Q: What surface does this antibody Fv cover on its target, a DUF4268 domain-containing protein from Verrucomicrobiota?

A: A patch of loops and helices rich in charged side chains. Every structure and binding outcome here is computed, with no measurement behind it.

Q: The target sequence is: MKKVFPLVSERHKPARLVEQIKGEVKKYLKRERNKSLPDDHDYWGFNCRLGQESGSAKVCHEKEIGKSLDHALAEGWKAIYLEILVEPRKRRSK

The starting antibody is: VH: EVQLQQSGPVLVKPGASVKISCKASGYTFTNYFMHWVRQSNGKSLEWIGRIDPLNGETSYKHNFKDKASLTVDKSSSTAYMELHSLTSEDSAVYYCARNAVSYWGQGTTLTVSS VL: QAVVTQESALTTSPGETVTLTCRSSTGAVDDYLAANWVQEKPDHLFTGLIAGTSIRLPGVPARFSGSLIGDKAALTITGAQTEDEAIYFCALQLGISVVFGGGTKLTVL

With each chain numbered sequentially, what comes of round one, L to E at light position 33?

A: It ranks lower. Light L33, in CDR-L1, rests against target K13. Glutamate might seem a natural partner for lysine, but the variant has no reliable placement to show such a pairing.

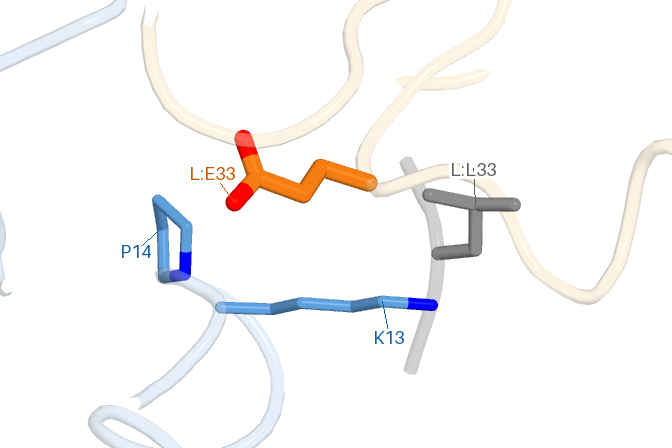
L to E at light 33 beside target K13 and P14, with the old side chain gray, the new orange and target residues blue. Only one of the repeated predictions is pictured each time, with dashes for its possible hydrogen bonds; the text follows the consensus of the predictions, so the two can differ.

Q: What about Y to I at heavy position 32 with F to I at heavy 33?

A: Predicted affinity falls. In CDR-H1, Y32 hydrogen-bonds to target Q52 and lies against G76 and W77, while heavy F33 touches target V8 and K78. Isoleucines may cover these poorly, though the new pose is uncertain and neither mutation is isolated.

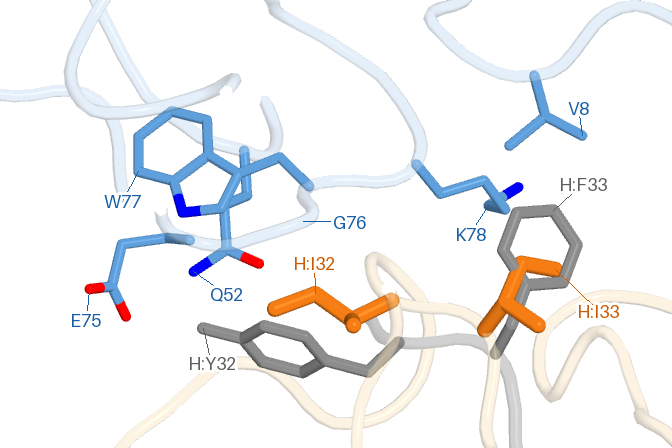
Y to I at heavy 32 and F to I at heavy 33, near target V8, Q52, G76, W77 and K78.

Q: And L to Y at heavy position 54 with A to W at light 51?

A: The pair is expected to hurt. Heavy L54 in CDR-H2 grazes target K78, and light A51 in the framework has no lasting contact. The rings may be too bulky, but the modelled complex is too uncertain to tell.

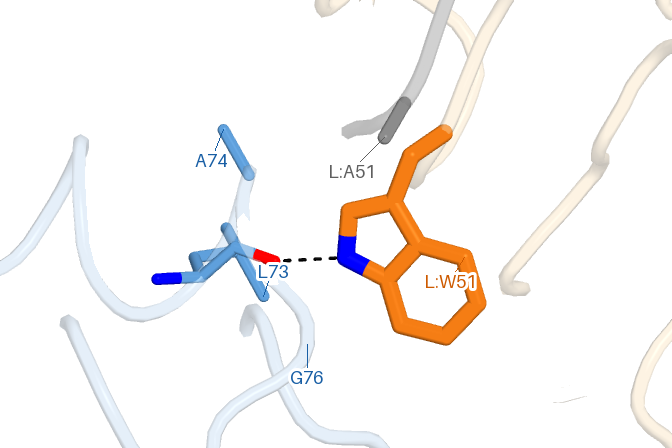
A to W at light 51, near target L73, A74 and G76.

Q: How about L to I at light position 57 with I to Y at light 96?

A: This is predicted to bind far better and becomes the current lead, with both mutations kept. In CDR-L3, I96 touches only target E10, whereas tyrosine spreads across V8, S9 and E10. Light L33 also gains target R11, while light 57, in CDR-L2, loses its faint touch on target A74. The ring's wider coverage is the likelier cause, though it is not tested alone.

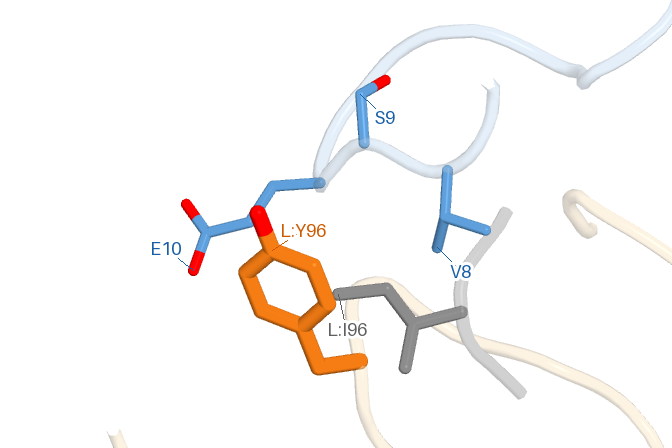
I to Y at light 96, beside target V8, S9 and E10.

Q: What does D to Q at heavy position 52 do?

A: Predicted affinity falls sharply. D52, in CDR-H2, forms a salt bridge with target K78. Glutamine is polar but neutral, so the lost charge pairing plausibly explains why no convincing complex emerges.

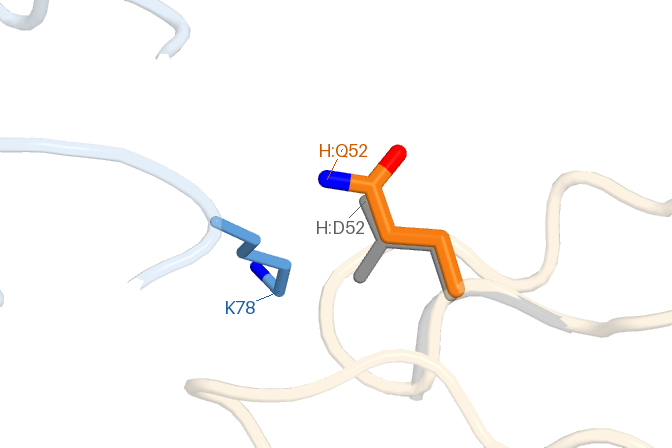
D to Q at heavy 52, overlaid on the earlier pose beside target K78.

Q: And F to I at heavy position 33 with L to G at light 33?

A: It ranks far lower. In the current lead, heavy F33 meets target V8 and K78, and light L33 lies along target R11, H12 and K13. Both replacements offer less packing surface, and glycine may loosen its loop, but the new contacts are unclear.

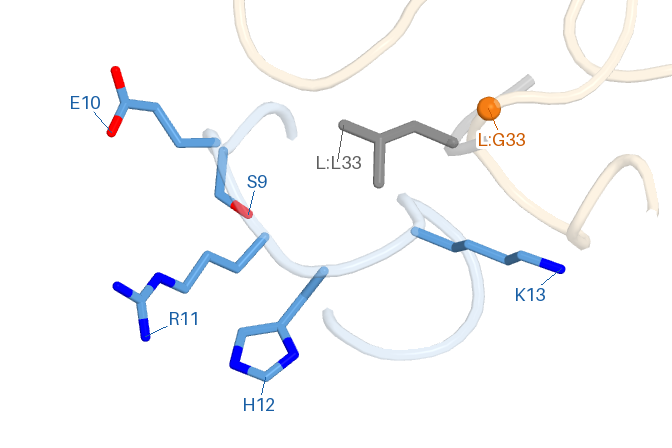
L to G at light 33, overlaid on the earlier pose beside target S9 through K13.

Q: What about D to W at heavy position 52 with Y to F at light 96?

A: It is predicted to bind much worse, and its placement is doubtful. Tryptophan cannot keep the salt bridge to target K78, and phenylalanine removes the hydroxyl from the ring covering target V8 through E10. The glutamine round suggests that losing the aspartate could suffice, leaving the hydroxyl's value unknown.

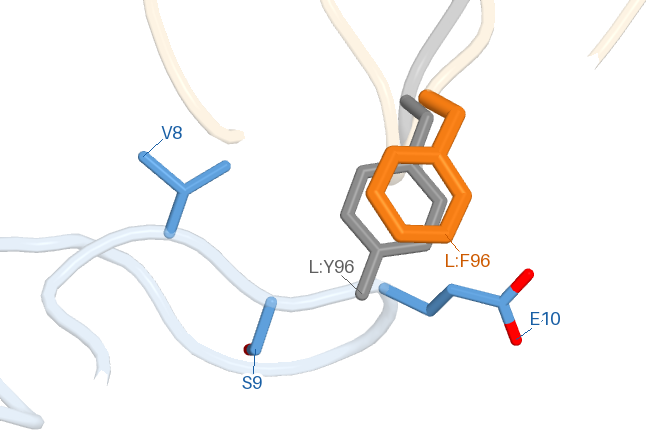
Y to F at light 96, overlaid on the earlier pose beside target V8, S9 and E10.

Q: How does N to Y at heavy position 99 fare with L to D at light 33?

A: The combination is predicted to diminish binding greatly. N99, in CDR-H3, hydrogen-bonds to the backbone of target G76, and light L33 lines target R11 through K13. No dependable pose results, but tyrosine may crowd its site, and an acid at light 33 again accompanies a loss.

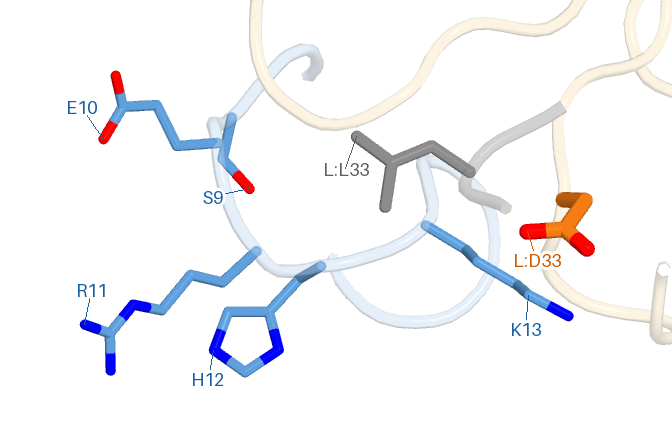
L to D at light 33, overlaid on the earlier pose beside target S9 through K13.

Q: And F to Y at heavy position 33 with P to Y at light 58?

A: It ranks far below the current lead. A hydroxyl joins the ring against target V8 and K78, while CDR-L2 loses a rigid proline that brushes target E75. Without a trustworthy pose, the contacts cannot say which matters.

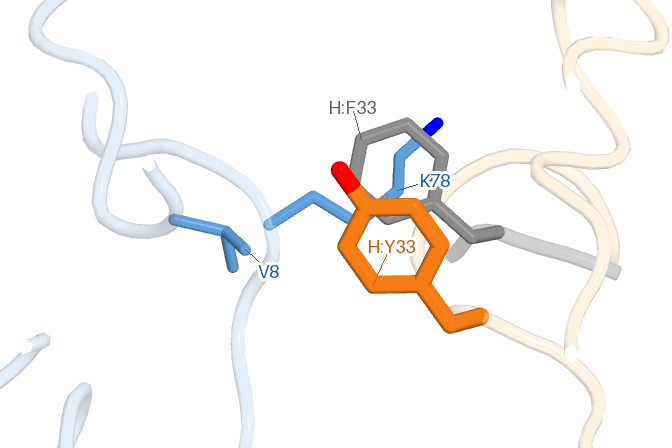
F to Y at heavy 33, beside target V8 and K78.

Q: What follows from N to D at heavy position 31 with F to Q at heavy 33?

A: A steep fall in predicted affinity. Heavy N31 hydrogen-bonds to target Q52, and aspartate swaps its amide for a charge. Glutamine removes the ring against target V8 and K78. Either could contribute, and the new arrangement is unresolved.

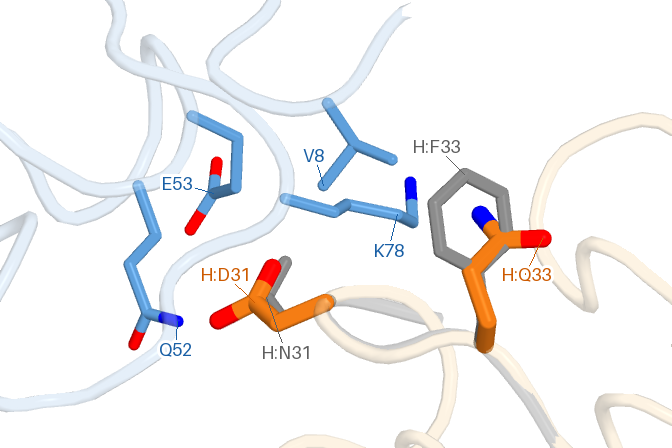
N to D at heavy 31 and F to Q at heavy 33, overlaid on the earlier pose near target V8, Q52, E53 and K78.

Q: What about G to D at light position 95?

A: That is expected to hurt badly. This CDR-L3 glycine skims target S9 and E10. Aspartate might repel that glutamate or strain the loop, although there is no credible pose to confirm either.

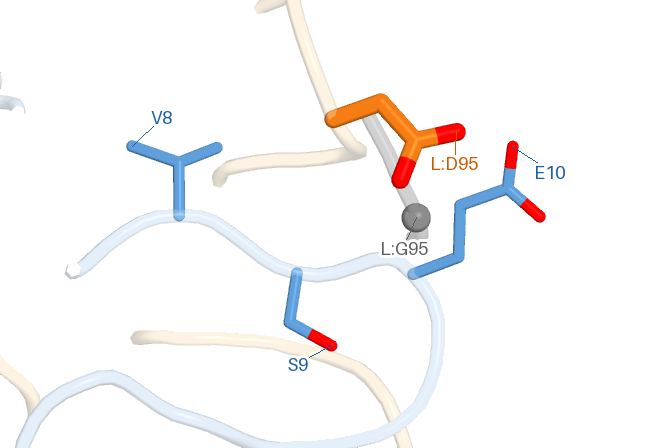
G to D at light 95, near target V8, S9 and E10.

Q: And F to E at heavy position 33?

A: It is predicted to bind far worse. Glutamate hardly reaches target V8 and K78, the antibody shifts, and light L33 loses target K13. The site seems to prefer a ring against valine and lysine's hydrocarbon stem over another negative charge.

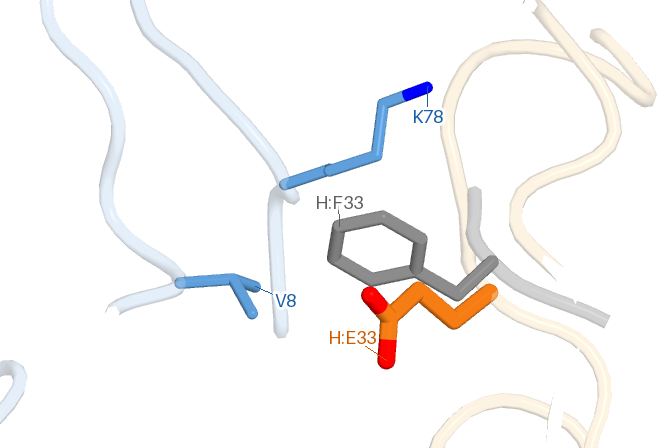
F to E at heavy 33, beside target V8 and K78.

Q: What happens with N to H at heavy position 99?

A: It is predicted to boost binding greatly and joins the current lead. Asparagine's hydrogen bond to the target G76 backbone gives way to packing against V8 and G76. Heavy R98 gains a salt bridge to target E75, which heavy Y32 now touches too, and light Y32 meets target K13. Meanwhile, light D30 loses its backbone hydrogen bond to target K13, and light L33 leaves target R11 and H12. The compact ring may seat the whole interface more favorably.

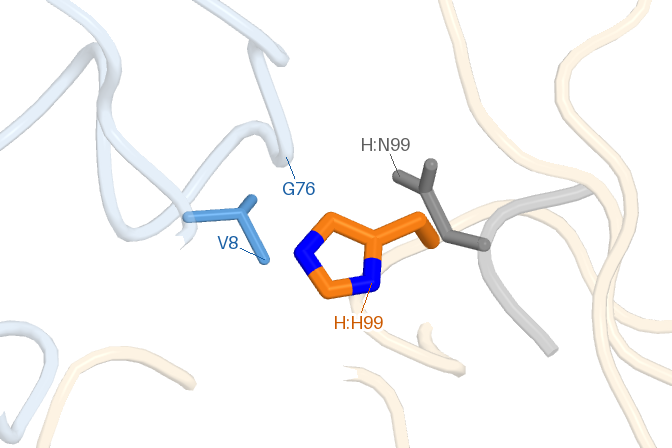
N to H at heavy 99, beside target V8 and G76.

Q: How about A to F at light position 51?

A: It ranks much lower. Alanine now rests on target A74, and phenylalanine extends to E75 and G76 as well. But heavy R98 loses its salt bridge and hydrogen bond to target E75, and heavy Y32 loses that residue too. The added bulk apparently displaces more valuable contacts.

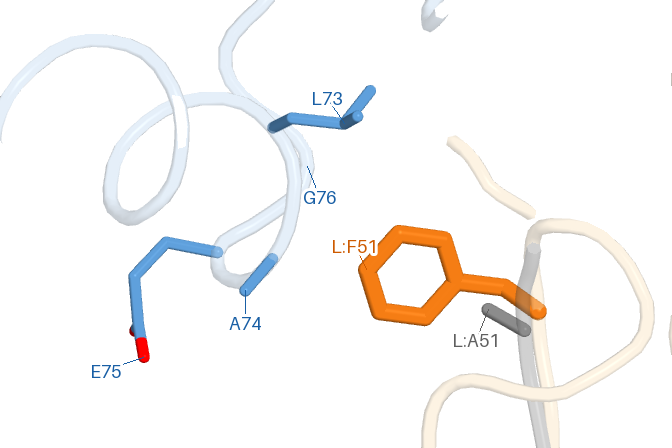
A to F at light 51 near target L73 through G76, with the old binder overlaid on the new pose.

Q: And Y to L at heavy position 32 with L to I at heavy 54?

A: Predicted affinity falls a long way. Leucine at heavy 32 keeps target G76 but gives up E75, W77 and the Q52 hydrogen bond, while heavy 54 still only grazes target K78. Light Y32 loses target K13, A15 and R16, though light D30 and L33 recover some earlier contacts. The missing tyrosine is the likelier cause.

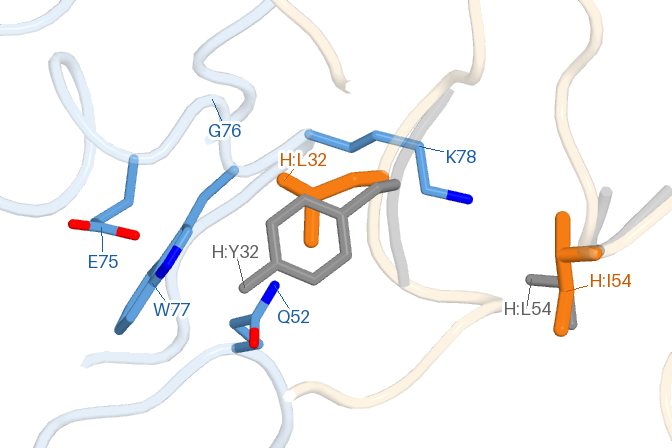
Y to L at heavy 32 and L to I at heavy 54, near target Q52 and E75 through K78.

Q: What about H to L at heavy position 99 with T to P at light 53?

A: The pair is expected to hurt severely. Leucine loses histidine's hold on target V8 and G76, and heavy Y32 and R98 release target E75, although heavy V101 picks it up. Light 53 makes no persistent contact either way. That points to the histidine, but proline could also distort CDR-L2.

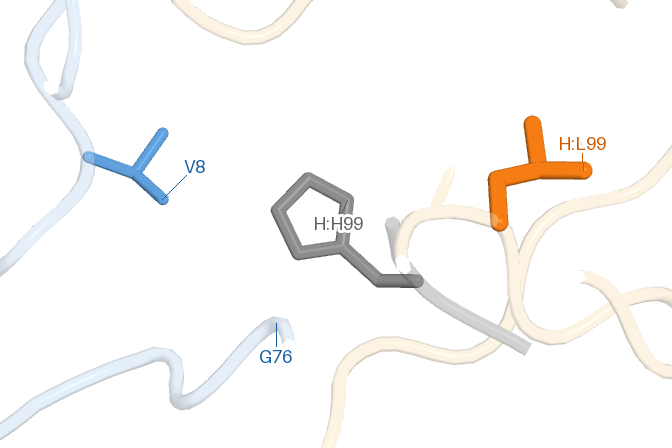
H to L at heavy 99, beside target V8 and G76.

Q: And F to I at heavy position 33 with Y to S at heavy 103?

A: It is predicted to bind much worse. Isoleucine keeps target K78 but misses V8, and serine loses a faint CDR-H3 touch on target E75. Heavy R98's salt bridge and light Y32's backbone bond to target A15 disappear. Gains such as a hydrogen bond from heavy Y32 to target W77 apparently cannot compensate.

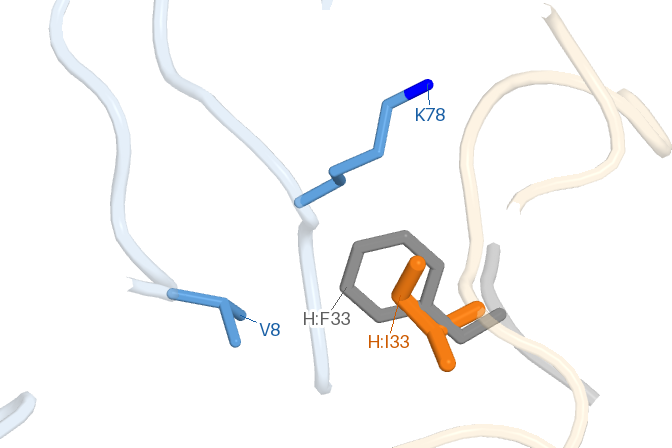
F to I at heavy 33, beside target V8 and K78.

Q: Which design ranks highest overall?

A: The one with L to I at light 57, I to Y at light 96 and N to H at heavy 99. It is predicted to bind far better than the start, with a confidently modelled interface.

Its sequence is: VH: EVQLQQSGPVLVKPGASVKISCKASGYTFTNYFMHWVRQSNGKSLEWIGRIDPLNGETSYKHNFKDKASLTVDKSSSTAYMELHSLTSEDSAVYYCARHAVSYWGQGTTLTVSS VL: QAVVTQESALTTSPGETVTLTCRSSTGAVDDYLAANWVQEKPDHLFTGLIAGTSIRIPGVPARFSGSLIGDKAALTITGAQTEDEAIYFCALQLGYSVVFGGGTKLTVL

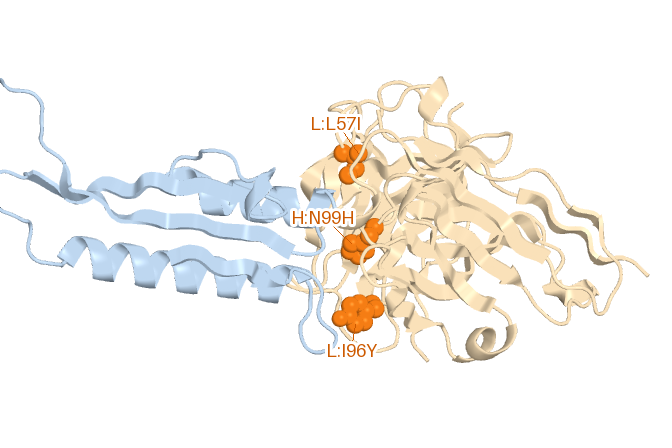
The final complex, with the target pale blue, the binder pale orange and the mutated side chains as orange spheres.

Q: So what does this target want from a binder?

A: The predictions favor rings around target V8: phenylalanine at heavy 33, histidine at heavy 99 and tyrosine at light 96. They also favor heavy Y32 spanning target Q52 and E75 through W77, an acid at heavy 52 for target K78, and heavy R98 paired with target E75. Around target K13, light D30 supplies a salt bridge while light Y32 and L33 provide packing.

They favor keeping light 51 small and light 95 as glycine, and disfavor trading a hydrophobic contact for an acid merely because a target lysine is close.